# Minibinder substitutions against a GCN5-related N-acetyltransferase

The target site poses a mixed chemical problem. It is rich in arginine, which invites acids and hydrogen-bonding groups, but it also has aromatic and aliphatic surfaces that need to be covered by nonpolar side chains. A few acidic residues sit among the arginines, so a charge that suits one spot can be repelled a short distance away. A binder has to satisfy all of this with a small set of helices.

The target is a GCN5-related N-acetyltransferase from Alphaproteobacteria, possibly one domain of the full protein. No binding was measured for this page: the structures and the outcomes are all computed predictions.

Target sequence: MESGDRPAAEARWLKLTRKSLPAVARARRWPVEADHCFQRIFLDTACDGVWYDRIPGRPAYAHADRALLDRAIALAEAALADEVDLAALNRRSLTWRRKRTVPLTGS

Starting binder, a 76-residue minibinder: SALERLEREFGPRLAAYMRQYARNIRDFPRSERKTSYRSAFLDYLDFRGIPISDEEFRARLAKLAEIVDEILEEEQ

Folding the sequences together gives this model.
């Protein structure tokens, strides 16, 4: 069982993707720096594919099952610790999306 | 320039994001770039919580993709 409640996990996810990771992106020479790019990369990686196929609502982090959210958080923490190749994860995410038409969000 | 047009039409935040995204995928076949730009624009709207109709989305995407491709051509 993962520790922490759902609101705490969501807050940790948002701090990582909106604050911590953007703050180091330039120094690390990463190919992305915006919060939604980090969210794409780690959600896609946790889904092993385009996250739109696995997460049933928006915003994605609020609708991912807990195990999926926890995997995405663990990836984000590993990236912050410089323990994963962020550029490689970004490339995998973009490659999955190259040939996949994702569904339009509702108005 | 094409970048200045993108900033004027879509704002500087989206323009900077799309330029960086396009650079990340510039080696993709051109026939696959529009699918990638669609994904990028959709991500921006979804994570920002910006509602858009199907008709407006298609119209703005078409214009966005044209300008972004021009940016890449100018940067060669």

In the starting model, binder helices 2 and 3 make most of the contacts. On helix 2, Y17 packs against target H36 and C37, while Q20 and N24 reach the backbone of target P31. On helix 3, F47 covers target H36, Q39 and W51, and D43 and D46 pair with target R97 and R58. The loop between these helices lies near target R91, L94 and R98, and helix 4 touches target L104.

Each trial below is compared with the best design so far, which at first is the starting binder.

## Trial 1: Q20E

The substitution Q20E leaves predicted affinity about level, so the starting binder stays the best design so far. Position 20 is on binder helix 2, facing the target loop from P31 to A34. Q20 hydrogen-bonds to the backbone of P31 and packs on V32. E20 keeps the V32 contact and hydrogen-bonds to the backbone of E33 and A34 instead. The new acid also lies close to the like-charged E33, which may offset what the new hydrogen bonds offer.

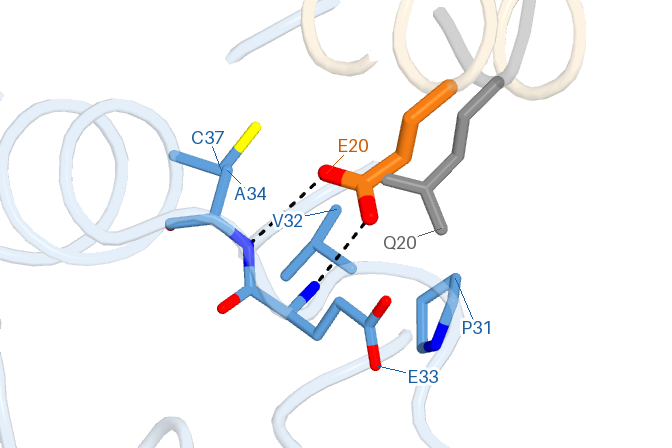
Q20E on the binder, with the old side chain gray, the new one orange and target residues P31, V32, E33, A34 and C37 blue. These views use one predicted model apiece and draw its polar contacts as dashes; some don't hold up in repeat predictions, and the text doesn't count them.

## Trial 2: Q20E, P29E

Q20E returns, now joined by P29E, and the pair is predicted to stabilize the complex. Both are carried forward. E20 again bonds to the backbone of target E33 and A34. Position 29 is in the loop between helices 2 and 3, where P29 packs on target R98; E29 makes only marginal contact with it. Since Q20E alone is neutral, the gain seems to need P29E, perhaps because an acid suits the arginine-rich surroundings. P29E is not tested alone, and its few contacts do not settle the matter.

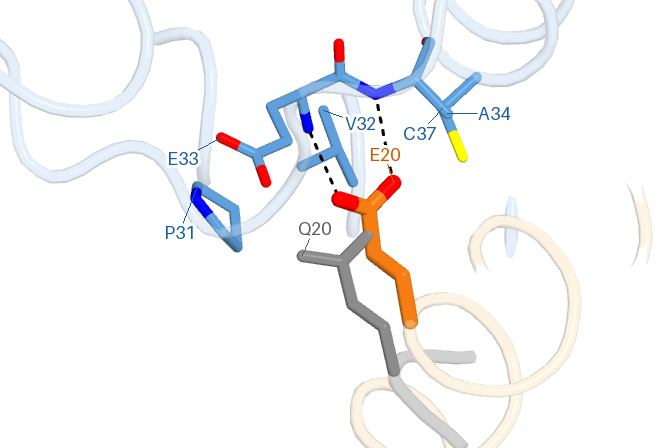
Q20E in the design that also carries P29E, shown with target residues P31, V32, E33, A34 and C37.

## Trial 3: S39H, Y44F

Together, S39H and Y44F are disfavored by the calculation, and neither is kept. Both positions are on binder helix 3. S39 hydrogen-bonds to target R97 and packs on V102. H39 makes more contacts, with Y52, R97 and R100, yet the binder's T35, R38 and L42 each lose a contact nearby. The bulk of histidine may disturb its neighbors. At position 44, both tyrosine and phenylalanine pack on target H36. The two effects cannot be separated.

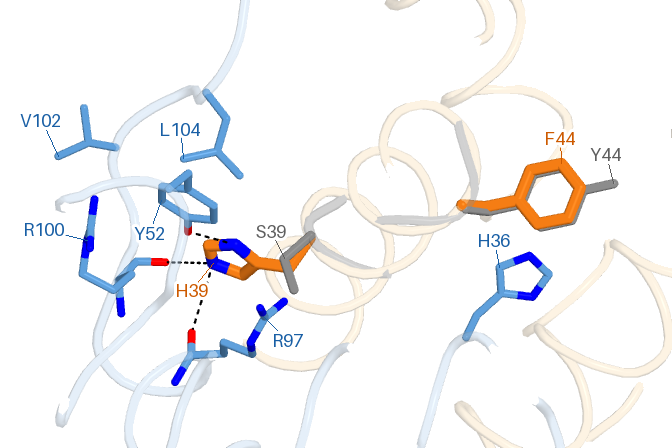
S39H and Y44F on the binder, beside target residues H36, Y52, R97, R100, V102 and L104.

## Trial 4: D27W, F47N

Predicted affinity decreases with D27W and F47N, and the best design so far is unchanged. In the loop after helix 2, D27 forms a salt bridge with target R91; W27 has no lasting contact with the target. On helix 3, F47 packs across target H36, Q39, R40, L43 and W51. N47 hydrogen-bonds to R18 and Q39 but packs only on H36. Losing a charge pair and a broad nonpolar contact probably both matter, though their shares are unknown.

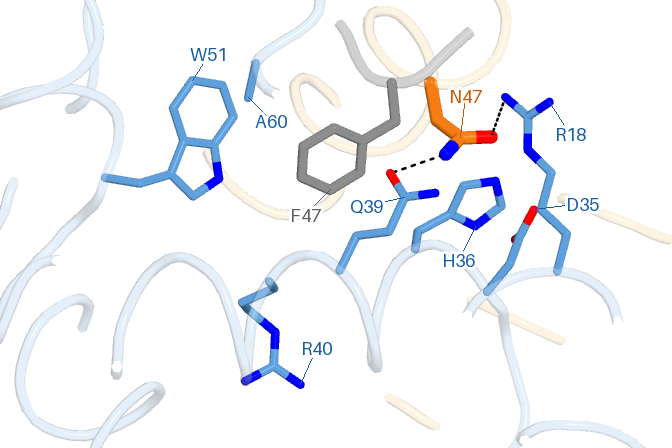
F47N on the binder, with target residues R18, D35, H36, Q39, R40, W51 and A60.

## Trial 5: D46S

D46S is favored by the calculation and joins the best design so far. Position 46 is on helix 3, next to target W51 and R58. D46 has a salt bridge with R58 and a side-chain hydrogen bond to the backbone of A60. S46 replaces the salt bridge with a hydrogen bond to R58, still packs on W51 and R58, and pairs with A60 backbone to backbone. Nearby, binder F47 gains contact with A60. The contacts alone do not explain why giving up a salt bridge should help, but a small polar residue evidently fits here in the model.

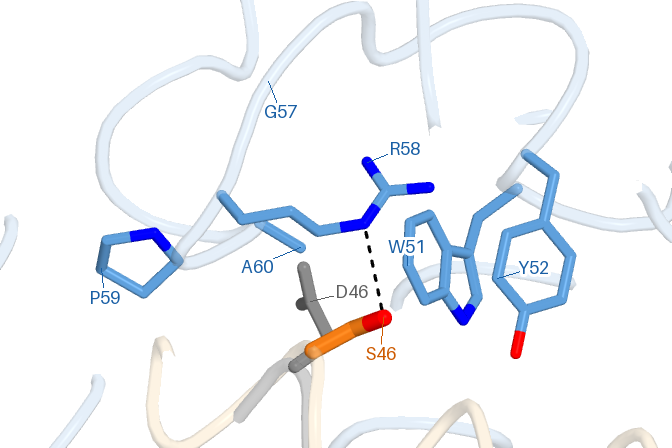
D46S on the binder, near target residues W51, Y52, G57, R58, P59 and A60.

## Trial 6: N24Y, F47I

N24Y and F47I together are predicted to destabilize the complex strongly, and both are dropped. The model does not settle on a reliable placement for this variant, so its new contacts cannot be read. What is at stake is clear from the parent: N24 hydrogen-bonds to target N90 and to the backbone of P31, and F47 packs on six target residues, from H36 to A60. Tyrosine is much larger than asparagine, and isoleucine lacks an aromatic ring; either change could be at fault.

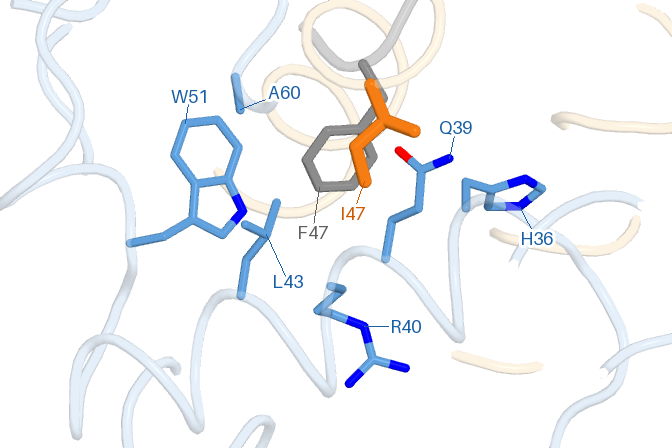
F47I on the binder, with target residues H36, Q39, R40, L43, W51 and A60.

## Trial 7: Y17F, D43K

With Y17F and D43K, predicted affinity drops sharply, so the design stays as it was. Again, no dependable binding arrangement emerges. In the parent, Y17 on helix 2 packs on target A34, H36 and C37, while D43 on helix 3 forms a salt bridge with R97 and hydrogen bonds with W51 and Y52. Lysine reverses the charge facing R97, which is a likely source of trouble. Y17F is the milder change, but its own effect is not isolated.

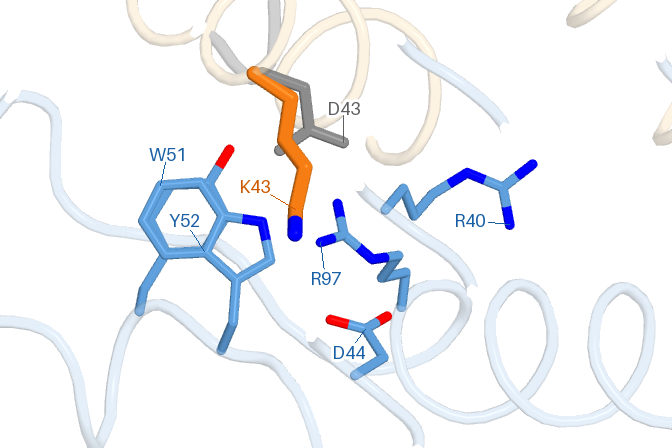
D43K laid onto the earlier design's pose, with target residues R40, D44, W51, Y52 and R97.

## Trial 8: L42W

L42W, tried alone, is predicted to destabilize the complex and is not adopted. Position 42 is on helix 3, where L42 packs on target Y52, V102 and L104. W42 holds all three and adds W51 and R58, so its own contact list grows. Around it, however, binder S39 and D43 lose backbone hydrogen bonds to target Y52, and R38 no longer packs on T101. The large ring system may be crowding a region that was already well arranged.

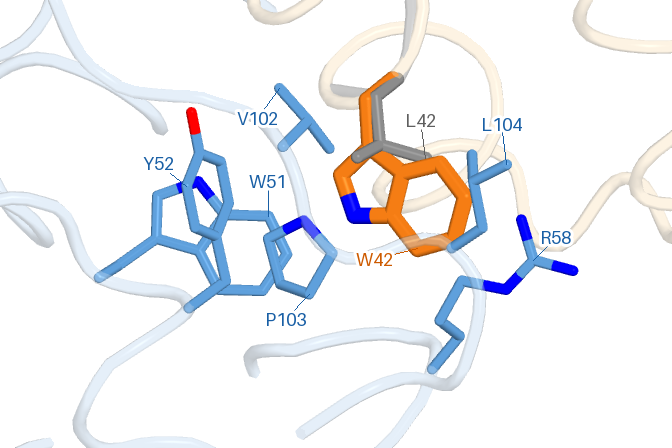
L42W on the binder, with target residues W51, Y52, R58, V102, P103 and L104.

## Trial 9: R13L, Y17R

The calculation strongly disfavors R13L combined with Y17R, and neither goes forward. On helix 2, R13 forms a salt bridge with target D35, and L13 has no stable contact to replace it. R17 makes its own salt bridge with D35, so that charge is still answered, and it packs on A34 and H36. The tyrosine's contact with C37 is gone, as is the packing of binder Y44 on H36. Recovering the charge pair does not appear to compensate for losing the aromatic ring.

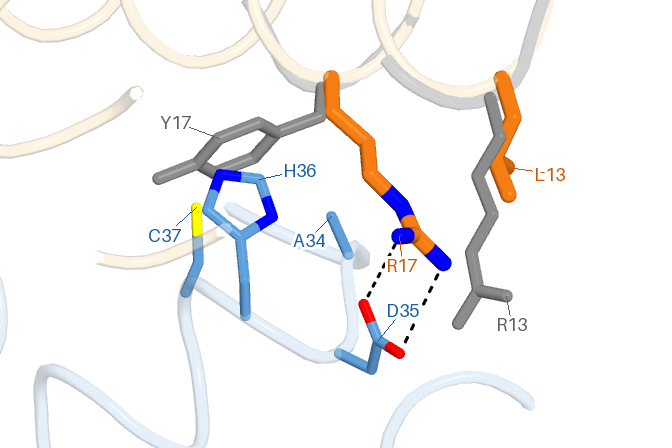
Y17R and R13L on the binder, near target residues A34, D35, H36 and C37.

## Trial 10: S46M, F47A

S46M and F47A lead to a large predicted loss of affinity, leaving S46 and F47 in place. M46 packs on target W51, Y52 and R58 but has no hydrogen bond to R58 or A60. A47 scarcely reaches H36, W51 and P59, where F47 packs on six residues. Alanine is too small to fill the space of a phenylalanine, a probable major cost, although the loss of polar contacts at position 46 may add to it.

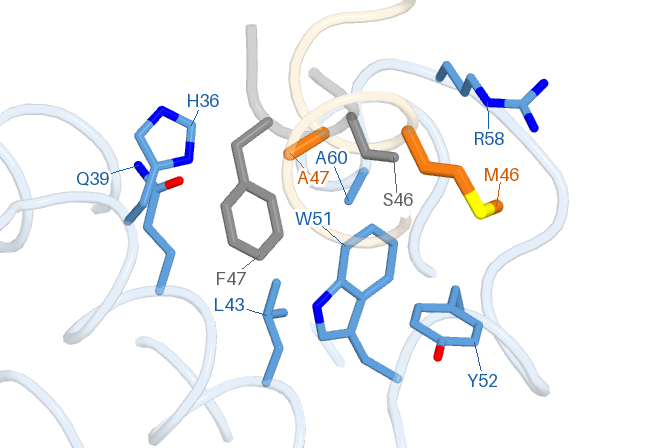
F47A and S46M on the binder, with target residues H36, Q39, L43, W51, Y52, R58 and A60.

## Trial 11: L42Y, R48D

L42Y and R48D are predicted to stabilize the complex, and both enter the best design so far. Y42 packs on target W51, Y52 and R58 and hydrogen-bonds to R58, giving up the leucine's contacts with V102 and L104. Further along helix 3, R48 has only slight contact with the target, whereas D48 forms a salt bridge with R18 and a hydrogen bond with H36, despite lying near the like-charged D35. Polar groups that answer the target's arginines plausibly help at both positions, but the gain cannot be divided between them.

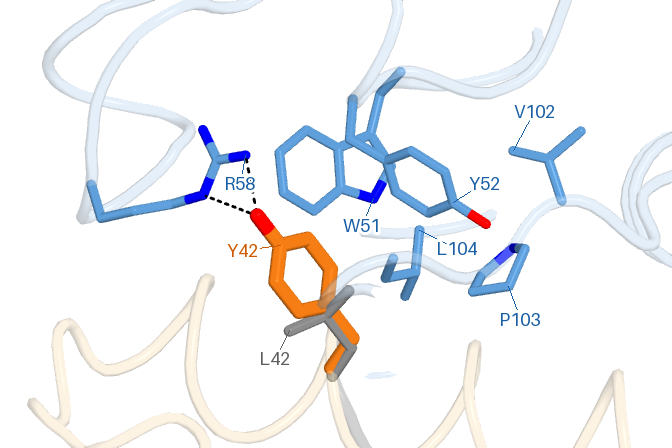
L42Y on the binder, with target residues W51, Y52, R58, V102, P103 and L104.

## Trial 12: Y17L, R38E

Y17L with R38E is disfavored by the calculation, so Y17 and R38 remain. L17 still packs on target H36 but loses C37. On helix 3, R38 has no lasting contact in the current design, while E38 packs on V102. Elsewhere, binder S39 loses its hydrogen bond to Y52. Replacing an aromatic side chain with a smaller aliphatic one is a reasonable suspect, though this pair alone cannot prove it.

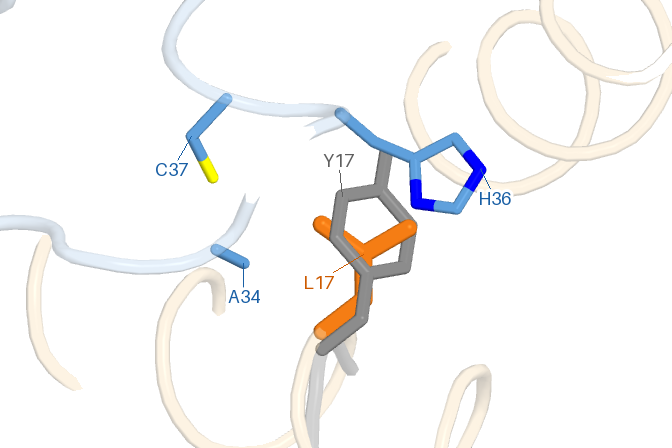
Y17L in the variant that also carries R38E, with target residues A34, H36 and C37.

## Trial 13: E32R, R58N

The pair E32R and R58N changes predicted affinity very little, and the design is left as it is. At the start of helix 3, E32 packs on target R98 and forms a salt bridge with it. R32 keeps the packing but brings two positive charges together. On helix 4, neither the binder's R58 nor N58 has a steady contact with the target. The lost salt bridge would be expected to cost something, so the contacts do not explain the even result.

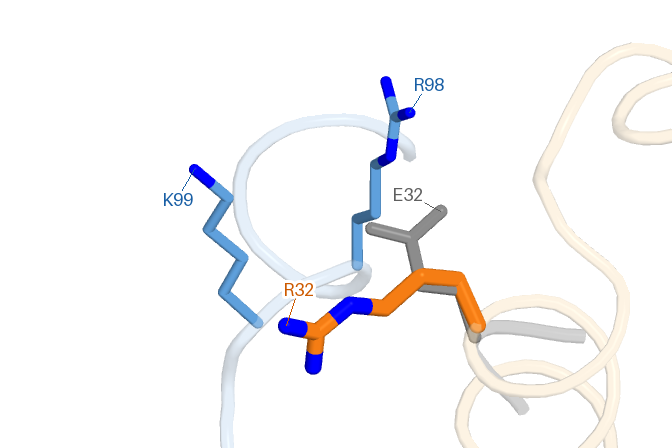
E32R on the binder, with target residues R98 and K99.

## Trial 14: F28Y

F28Y is predicted to be neutral, and F28 is retained. This loop residue packs on target L94 and R98; Y28 keeps R98 but not L94. Both side chains are aromatic, which may be why the calculation hardly distinguishes them.

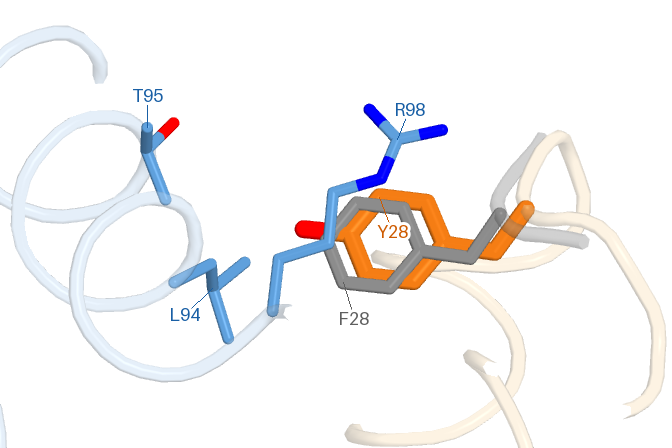
F28Y on the binder, with target residues L94, T95 and R98.

## Trial 15: F28K, D54Y

Predicted affinity decreases when F28K and D54Y are combined, and both are set aside. K28 gives up the packing on target L94 and R98 and places a positive charge near R98, a likely penalty. On helix 4, D54 only grazes T105, while Y54 packs on L104. That added contact does not rescue the pair, and the cost of each substitution is unresolved.

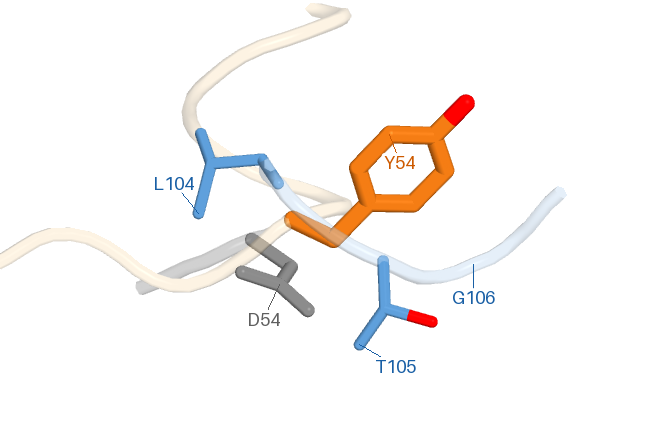
D54Y on the binder, with target residues L104, T105 and G106.

## Trial 16: Y21E, N24E

Y21E and N24E together are predicted to destabilize the complex by a wide margin; the helix 2 residues stay unchanged. Y21 packs on target R40 and L94. E21 gains a salt bridge with R40 but abandons L94. E24 keeps the hydrogen bond to N90 and packs on P31 and L94, yet loses the bond to the backbone of P31. One new salt bridge seems a poor exchange for these fitted contacts, although the pair does not show which loss dominates.

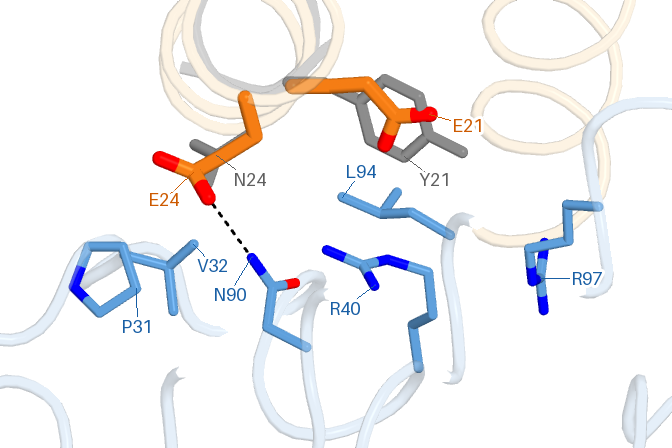
N24E and Y21E on the binder, with target residues P31, V32, R40, N90, L94 and R97.

## Trial 17: Y17L

On its own, Y17L is strongly disfavored by the calculation, and Y17 is kept. As before, L17 packs on target H36 but not on C37, and binder D48 also loses its packing on H36. With no second substitution to share the blame, the large predicted loss belongs to this position. The likely reason is that leucine cannot supply the tyrosine's aromatic surface. Why the loss is milder alongside R38E is not clear from the contacts.

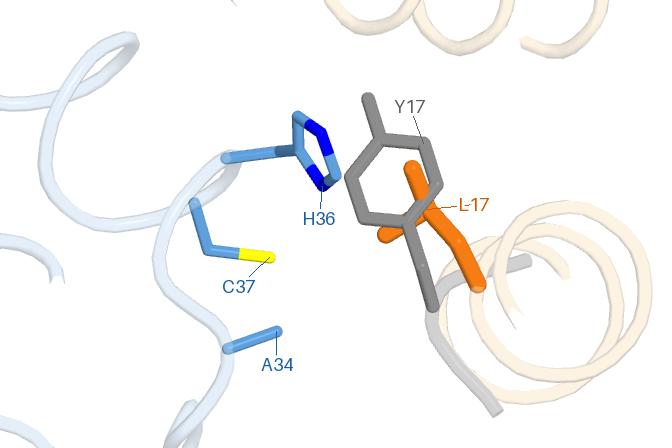
Y17L as a single substitution, with target residues A34, H36 and C37.

## Trial 18: E20L, Y42L

A sharp fall in predicted affinity follows E20L and Y42L, and neither is accepted. L20 packs on target E33 but cannot make the acid's hydrogen bonds to the backbone of E33 and A34. L42 packs on Y52 and V102, without the tyrosine's contacts to W51 and R58. Both changes remove polar groups from places where they are used, a plausible cause, but their separate costs remain unknown.

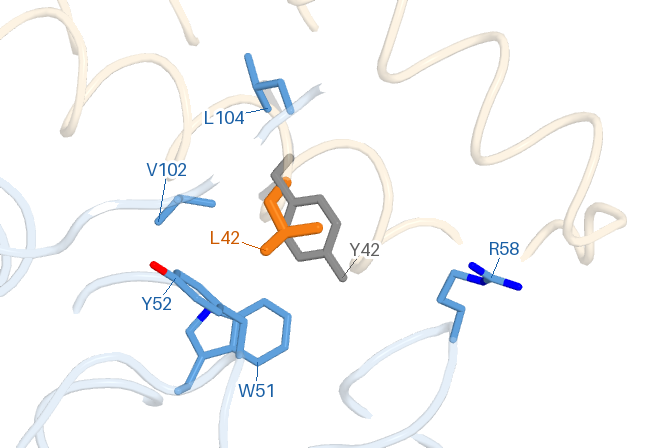
Y42L on the binder, with target residues W51, Y52, R58, V102 and L104.

## Trial 19: D54N, R58K

D54N and R58K leave the prediction essentially where it was, so the design does not change. N54 gains packing and hydrogen bonds with target T105, while K58, like the binder's R58, has no steady contact. Additional contacts at this edge of the interface evidently bring little in the model, for reasons the contacts do not reveal.

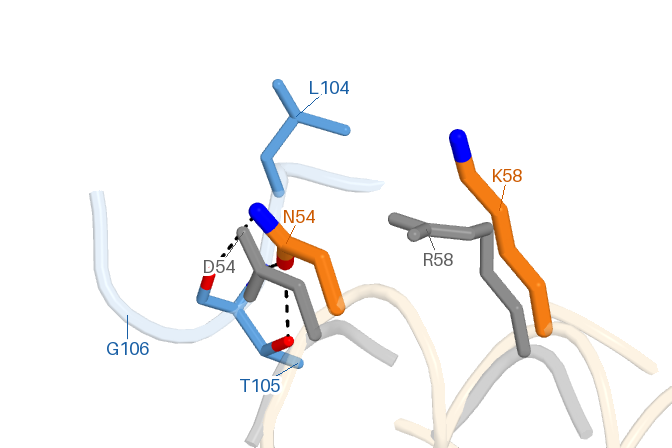
D54N and R58K on the binder, with target residues L104, T105 and G106.

## The best design overall

The best design overall is the one reached with L42Y and R48D, which also carries Q20E, P29E and D46S. Its predicted affinity is far higher than that of the starting binder, and its modelled interface is confident.

Final binder sequence: SALERLEREFGPRLAAYMREYARNIRDFERSERKTSYRSAFYDYLSFDGIPISDEEFRARLAKLAEIVDEILEEEQ

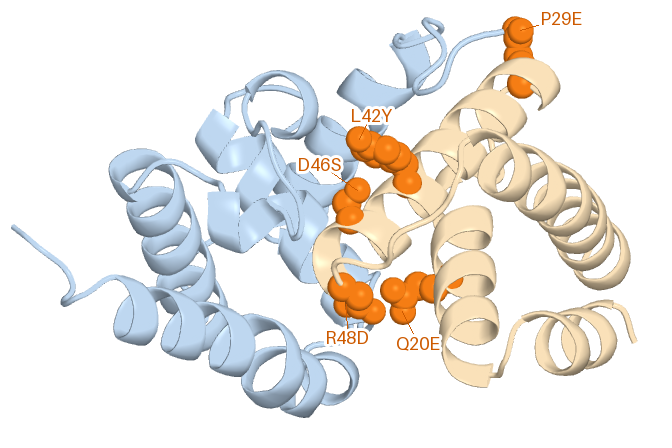
The whole final complex, with the target pale blue, the binder pale orange and the side chains that differ from the start as orange spheres.

## What this target wants from a binder

The predictions favor an aromatic anchor at each end of the main contact surface. At position 17, tyrosine packs on target H36 and C37; leucine alone is costly, and every other replacement tried there comes in a losing pair. At position 47, phenylalanine covers the surface from H36 to A60. Asparagine, isoleucine and alanine all appear in losing pairs, so a large aromatic side chain is the safest choice.

Around these anchors, polar groups should match their local partners. An acid at position 43 suits target R97, and one at position 48 can pair with R18. Position 42 favors tyrosine, which combines an aromatic ring with a hydrogen bond to R58; tryptophan alone is worse, while the evidence on leucine comes from paired changes. Serine is favored over aspartate at position 46, so more charge is not always better.

On helix 2, keeping Y21 and N24 is prudent, since the changes tried there accompany large predicted losses. Position 20 accepts glutamine or glutamate, both able to bond to the target's backbone, and leucine is doubtful. In the loop, position 28 tolerates phenylalanine or tyrosine, while lysine near R98 is suspect. P29E is promising, but is seen only with Q20E.

The edge is more forgiving: changes at positions 32, 54 and 58 can be neutral. Overall, the predictions advise against adding positive charge beside the target's arginines without a clear partner, trimming the aromatic anchors, or judging a substitution by its number of contacts alone.